Nanobody variants against a Stenotrophomonas DUF4279 domain-containing protein

Target sequence: MACIRTYVTLRIFSESVDVGMIGELFCLAPTSIRVRNALSSKRFEREGSLWKYSSKDQLESIDPQDHIDWLLSRLSGSEKKFDHLRDAGCVADVFCFLETGEQGGFTMTSLQMGTLCSLGLDLTWDIYRAEVQA

Starting nanobody, numbered sequentially rather than by an antibody scheme: EVQLVESGGGLVQPGGSLTLSCAASGFTVSSYQIAWYRQAPGKKRELVAGINSRGSTKYMDSVKGRFTISRDNAKNSVYLQMNSLRAEDTAVYYCARIQIDISRGELRKHWGQGTLVTVSS

Predicted complex (target, then binder):
Amino acid sequence: MACIRTYVTLRIFSESVDVGMIGELFCLAPTSIRVRNALSSKRFEREGSLWKYSSKDQLESIDPQDHIDWLLSRLSGSEKKFDHLRDAGCVADVFCFLETGEQGGFTMTSLQMGTLCSLGLDLTWDIYRAEVQA
Amino acid sequence: EVQLVESGGGLVQPGGSLTLSCAASGFTVSSYQIAWYRQAPGKKRELVAGINSRGSTKYMDSVKGRFTISRDNAKNSVYLQMNSLRAEDTAVYYCARIQIDISRGELRKHWGQGTLVTVSS
Repeated sequence: MACIRTYVTLRIFSESVDVGMIGELFCLAPTSIRVRNALSSKRFEREGSLWKYSSKDQLESIDPQDHIDWLLSRLSGSEKKFDHLRDAGCVADVFCFLETGEQGGFTMTSLQMGTLCSLGLDLTWDIYRAEVQA
Repeated sequence: EVQLVESGGGLVQPGGSLTLSCAASGFTVSSYQIAWYRQAPGKKRELVAGINSRGSTKYMDSVKGRFTISRDNAKNSVYLQMNSLRAEDTAVYYCARIQIDISRGELRKHWGQGTLVTVSS
């Protein structure tokens, strides 16, 4: 009864900043992007683009700590870059996917939490219980 | 239930001051980015000021030096102090909780009902 599948994704939402500039700022190729679509922006304040950098399909571990470390190691020293993006109106977080059995959990270390805090990055957890096996 | 209730709007002369309040329930304000937006007649709703969970603030250029956003965690409230008000500051002011939606990656804003600020001689 433990974690079965997990990954983390840095998400940067921007209404005004070119998503190409985000990759250049971090010297990272995004794993995916969604470019603003004028038709989709009208009713729900969806007037922005989304830049993603994900451990999905990049790391075989089922340990959430490994995925968090994978991401944080690539963001080391980026505090000022995130401040710049936020000053430009961007919103950023770390999306965390977790699929687990009936009971599952993990430890986040104080170092991981401290690094996330210095980068100004919240974790958003999307947690699923695995279906009972047939 | 997530709720935000704005108050403090009213009629004020140019150069005057107002303090807007945003009282939150159903969540802890210090855990989220909270922002003030405004909407003048015939205009799109625009960001005025924001405060994030770390306490860092941002302001649109036209209000820098005149408006101050602050947070009182004990009252679970966010404030917008507006000084040196101008006619172009006339709008309905809205408080919003902001986050990237869990699964879809859309920016999700939970809005209050708004409070009207009128700057008029």

All structures and binding effects reported here were computed, and none was measured.

1. Mutant: I100F; predicted classification: affinity-reducing. Ile100, in the binder's CDR3, had rested against target Arg11, Phe13, Val91, Ala92 and Asp93. With phenylalanine there, the binder could not be placed reliably. Both side chains are hydrophobic, so the size or flat shape of the ring was the likelier problem. The starting design remained the running best.

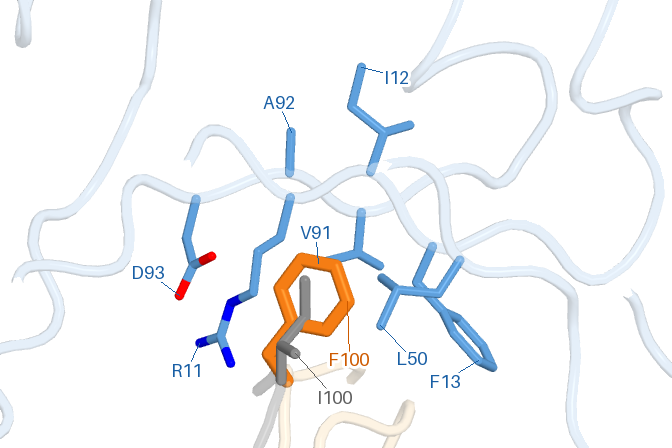
I100F, with the old side chain in gray, the new one in orange, and target residues including Arg11, Phe13 and Val91 in blue. Only one of the repeated predictions is pictured each time, with dashes for its possible hydrogen bonds; the text goes by what most predictions agree on, which may be fewer bonds.

2. Here is the call for S53G with E106D: predicted binding was flat. Ser53 in CDR2 had only grazed target Asp122, and glycine made no lasting contact. In CDR3, Asp106 kept the salt bridge that glutamate had made to target Arg34 and added one to Arg46. Binder Arg54 gained a salt bridge to target Asp83, while binder Gly105 lost its backbone hydrogen bond to Arg34. These changes may have offset each other, and neither substitution was kept.

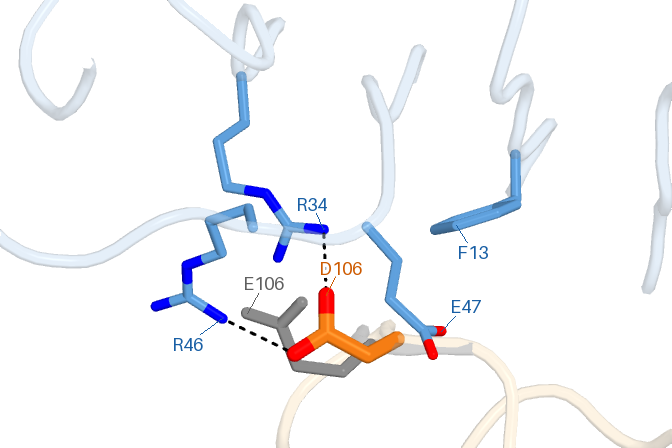
E106D beside target Phe13, Arg34, Arg46 and Glu47.

3. As for I98F with L107T, the binder was predicted to bind worse. In CDR3, Ile98 had just brushed target Val91, whereas Leu107 had sat against both Phe13 and Val91. The mutant gave no dependable complex. The smaller, more polar threonine may have covered that hydrophobic patch poorly, but its effect could not be separated from that of Phe98. Both were dropped.

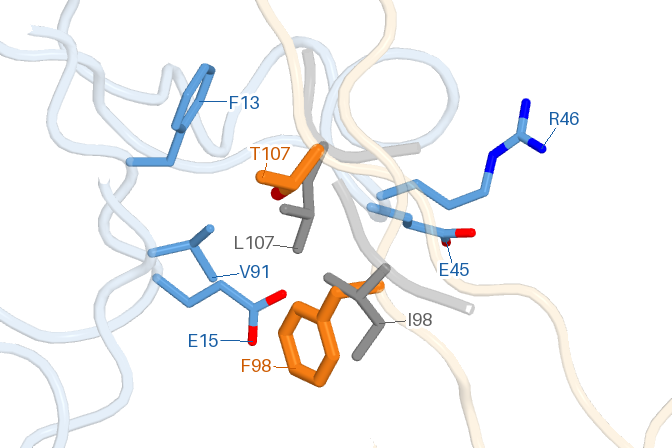
I98F and L107T with nearby target residues, including Phe13, Glu15 and Val91.

4. Mutant: S31D; predicted classification: affinity-reducing. Ser31 in the binder's CDR1 had made no consistent contact with the target, and the aspartate variant had no well-defined binding position. The contacts did not explain this result. Serine stayed.

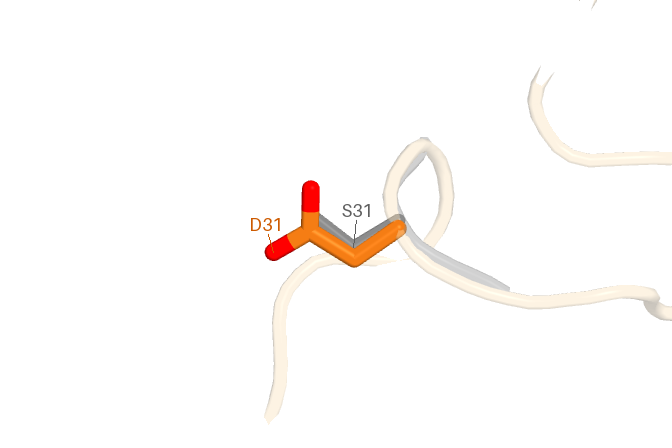
S31D overlaid on the earlier design's pose, with no target residue near enough to be drawn.

5. The call for I100H with E106D was that predicted binding went down. The binder's Ile100 contacts around target Phe13 and Val91, and its Glu106 salt bridge to target Arg34, gave way to an uncertain complex. Asp106 had been tolerated alongside S53G, which pointed to the polar histidine ring as the likelier cause, although I100H was not tested alone. The running best was unchanged.

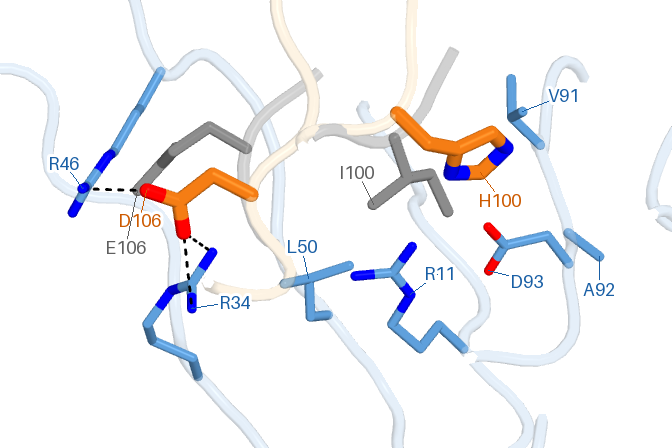
I100H and E106D among target residues including Arg11, Arg34, Arg46 and Val91.

6. With I100N, the binder ended up with weaker predicted binding. Isoleucine had lain against target Phe13, Val91 and their neighbours, and no trustworthy arrangement emerged for its replacement. Asparagine is polar and adds no bulk, so this suggested that the site needed hydrophobic character as well as a suitable shape. Ile100 was retained.

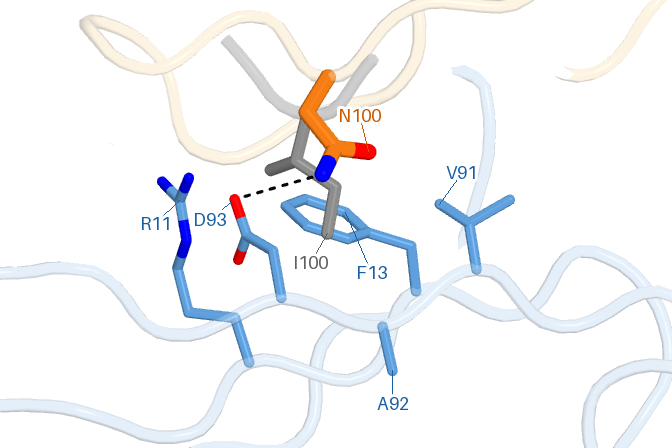
I100N beside target Arg11, Phe13, Val91, Ala92 and Asp93.

7. Mutant: K109T; predicted classification: affinity-reducing. Lys109 in the binder's CDR3 had formed a salt bridge with Glu15 in a target loop. The mutant's placement was too uncertain to assign contacts. A short, neutral threonine cannot supply that charge pairing, which probably accounted for the decline, and lysine was kept.

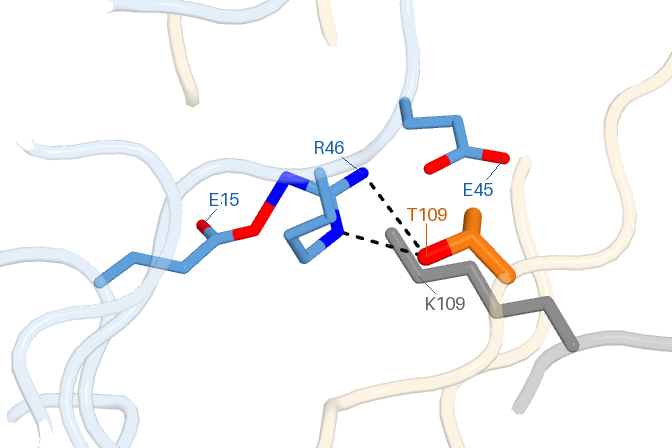
K109T beside target Glu15, Glu45 and Arg46.

8. Here is the call for D101E with L107Y: predicted binding was down. In CDR3, Asp101 had made a backbone hydrogen bond to target Arg11, and Leu107 had covered target Phe13 and Val91. No reliable binding mode was found for the pair. Tyrosine's bulk and hydroxyl may have suited the patch poorly, or the longer glutamate may have disturbed the loop. Neither was carried forward.

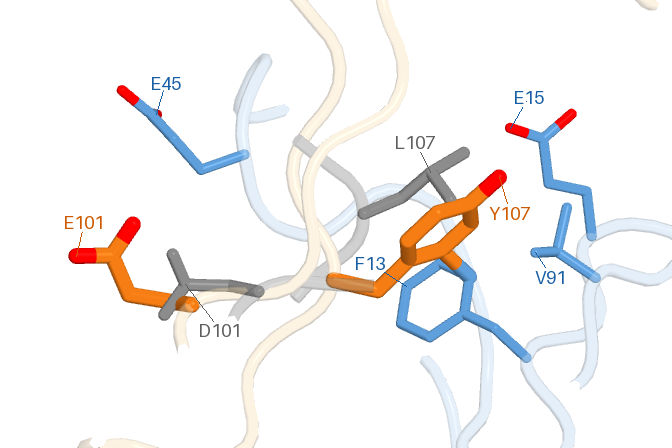
D101E and L107Y with target Phe13, Glu15, Glu45 and Val91.

9. As for K58Y, the binder was predicted to bind better. Lys58 in CDR2 had scarcely reached target Arg86 and Gly89, whereas tyrosine settled against Ala88 and Gly89, where a helix runs into a loop. Such small residues plausibly left room for a broad ring. In the binder's framework, Tyr37 gained a hydrogen bond to target Glu15 and Met60 met target Ser16, although Arg104 in CDR3 lost its backbone hydrogen bond to target Arg34. This mutant became the running best.

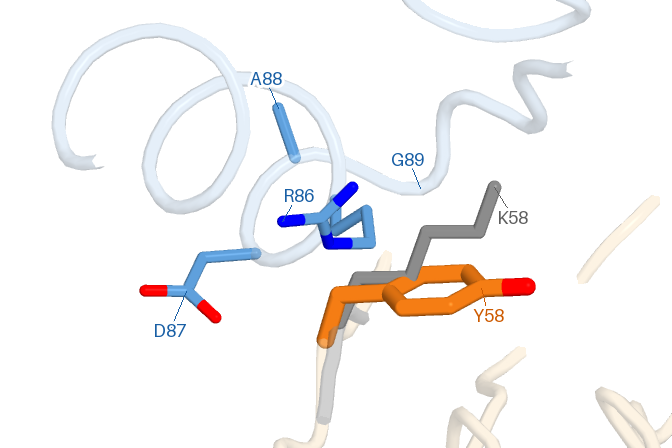
K58Y beside target Arg86, Asp87, Ala88 and Gly89, with the old binder overlaid on the new pose.

10. Mutant: L107F; predicted classification: affinity-reducing. Phenylalanine touched the same target residues as leucine had in the running best: Phe13, Glu15 and Val91. Binder Gln33 gained a hydrogen bond to the backbone of target Gly89, but binder Gly105 lost its backbone bond to target Arg34. The larger ring may have shifted CDR3 without reaching any new partner. Leu107 stayed.

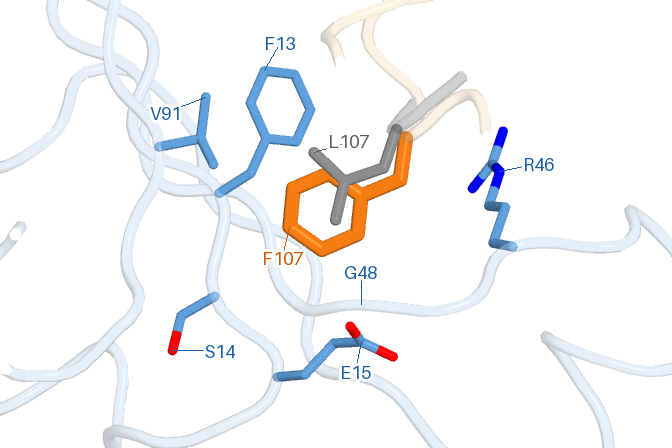
L107F among target residues including Phe13, Glu15 and Val91.

11. The call for N52Y with I102P was that predicted binding went up. In CDR2, Asn52 had only skimmed target Arg86, while tyrosine lay against it and hydrogen-bonded to the backbones of Arg86 and Cys90. In CDR3, Ile102 had made a backbone hydrogen bond to target Arg11 and leaned on Thr124 and Asp126; proline only lightly touched those last two and Phe95. Binder Arg104 gained a backbone bond to Arg11 as Asp101 lost its own, and binder Ile100 drew away from target Arg11 and Ala92. Tyrosine's longer reach looked the likelier source of the gain, but neither substitution was tested alone. Both entered the running best.

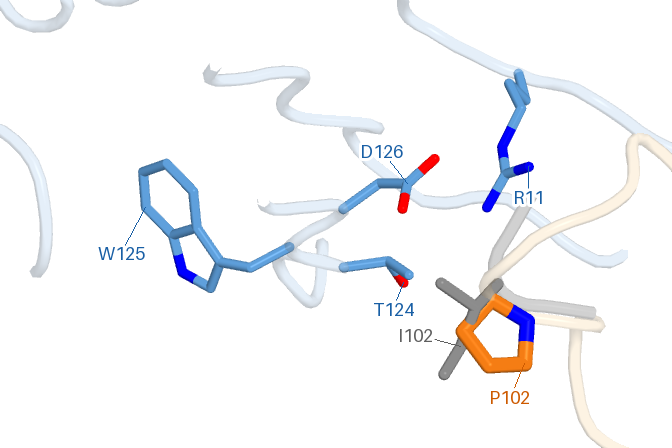
I102P beside target Arg11, Thr124, Trp125 and Asp126.

12. With I100L, the binder was expected to bind about as well as before. Isoleucine had contacted target Phe13, Val91 and Asp93, and leucine contacted Arg11 and Phe13. Binder Asp101 recovered its backbone bond to Arg11, Pro102 closed onto target Thr124, and Glu106 formed a salt bridge with target Arg46. An aliphatic side chain of the same size thus seemed acceptable, but the running best kept Ile100.

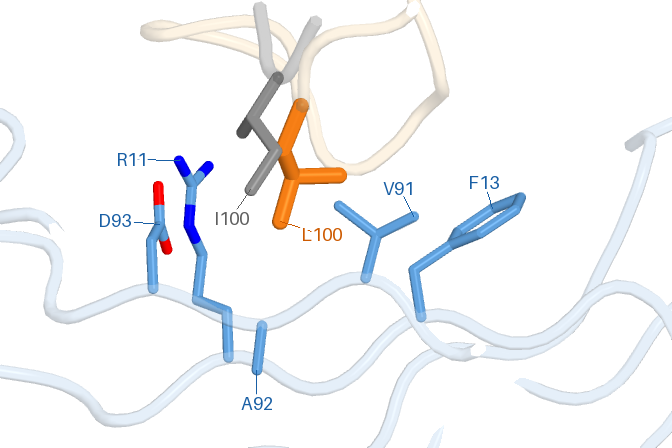
I100L beside target Arg11, Phe13, Val91, Ala92 and Asp93.

13. Mutant: G105D; predicted classification: affinity-enhancing. Gly105 in CDR3 had offered only a backbone hydrogen bond to target Arg34. Aspartate preserved it, added salt bridges to target Arg11 and Lys52, and nestled against Leu50 and Lys52. Binder Ile100 also regained target Ala92, and Asp101 its backbone bond to Arg11. The carboxylate appeared to complement the positive charge on these target strands, and it joined the running best.

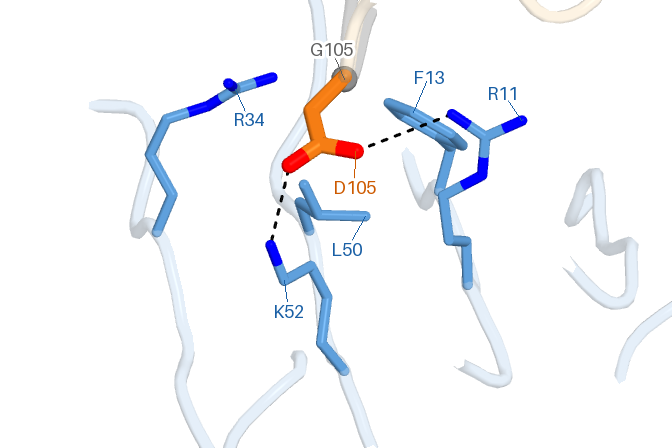
G105D beside target Arg11, Phe13, Arg34, Leu50 and Lys52.

14. Here is the call for D105T: predicted binding was down. Threonine kept the backbone bond to target Arg34 and rested on Phe13 and Leu50, but the salt bridges to Arg11 and Lys52 disappeared, as did binder Asp101's backbone bond to Arg11. This supported the idea that the position needed negative charge more than mere filling. Asp105 was retained.

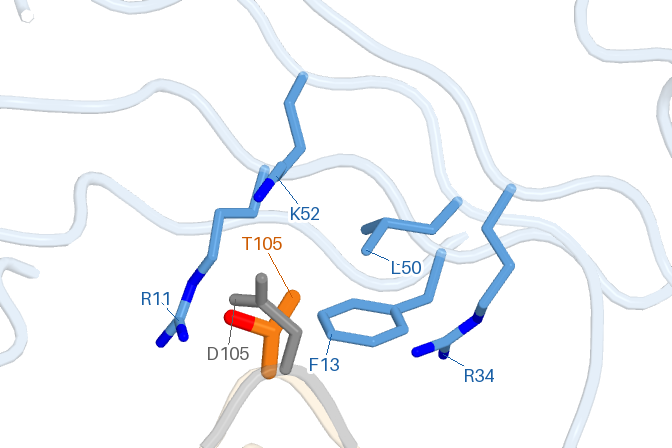
D105T beside target Arg11, Phe13, Arg34, Leu50 and Lys52.

15. As for S103N, the binder ended up with about the same predicted affinity. Ser103 in CDR3 had made only glancing contact with target Phe95 and Asp126, and asparagine formed a hydrogen bond to Asp126. Such a bond may earn little if it simply replaces bonds to water. The substitution was not kept.

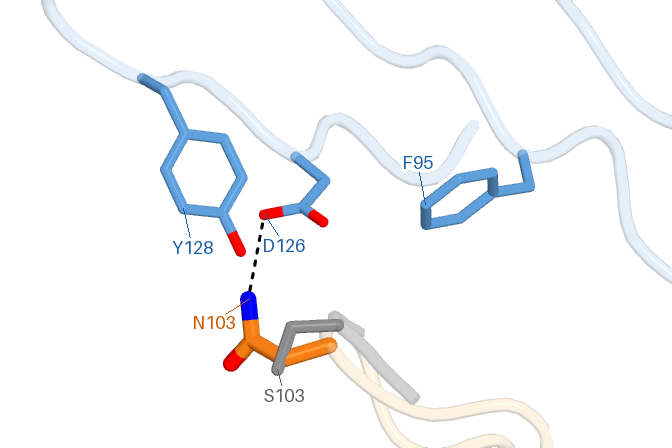
S103N beside target Phe95, Asp126 and Tyr128.

16. Mutant: L107D; predicted classification: strongly affinity-reducing. Binder Leu107 had covered target Phe13 and Val91, and with aspartate no credible complex was obtained. Burying a carboxylate against hydrophobic side chains is costly, which probably explained the size of the drop. Leucine stayed.

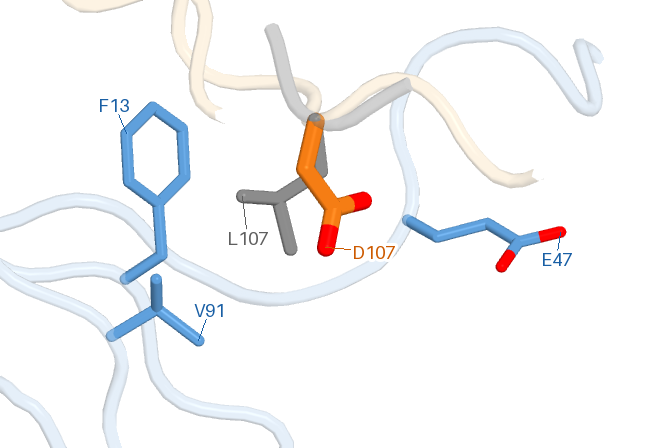
L107D overlaid on the earlier design's pose, beside target Phe13, Glu47 and Val91.

The best design overall was mutant 13, which carried N52Y, K58Y, I102P and G105D. It was predicted to bind far better than the starting design, and its interface was modelled with confidence.

Final sequence: EVQLVESGGGLVQPGGSLTLSCAASGFTVSSYQIAWYRQAPGKKRELVAGIYSRGSTYYMDSVKGRFTISRDNAKNSVYLQMNSLRAEDTAVYYCARIQIDPSRDELRKHWGQGTLVTVSS

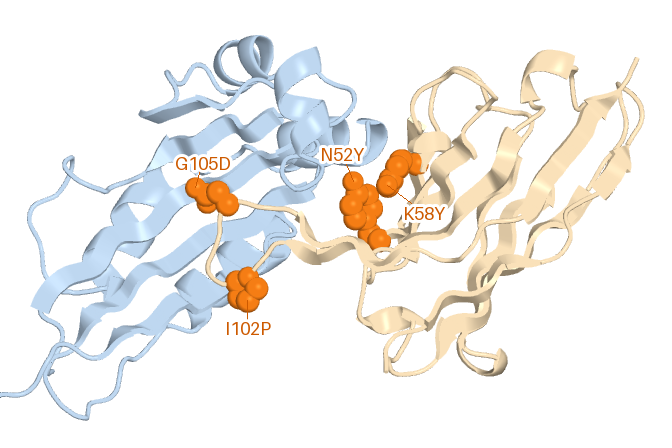
The whole final complex, with the target in pale blue, the binder in pale orange, and side chains that differ from the start as orange spheres.

Against this target, the predictions favored a CDR3 that laid medium-sized aliphatic side chains on target Phe13 and Val91: isoleucine or leucine at binder position 100, and leucine at 107. Around them they favored matched charges, with binder Asp105 facing target Arg11 and Lys52, an acidic residue at 106 near target Arg34 or Arg46, and binder Lys109 facing target Glu15 and Glu47. In CDR2 they favored tyrosines against the target stretch from Arg86 to Cys90, at 58 and probably at 52, although Tyr52 was only assessed together with Pro102. They argued against aromatic or polar side chains at 100 and 107, above all aspartate at 107, against trading the charges at 105 or 109 for threonine, and, for unclear reasons, against aspartate at 31.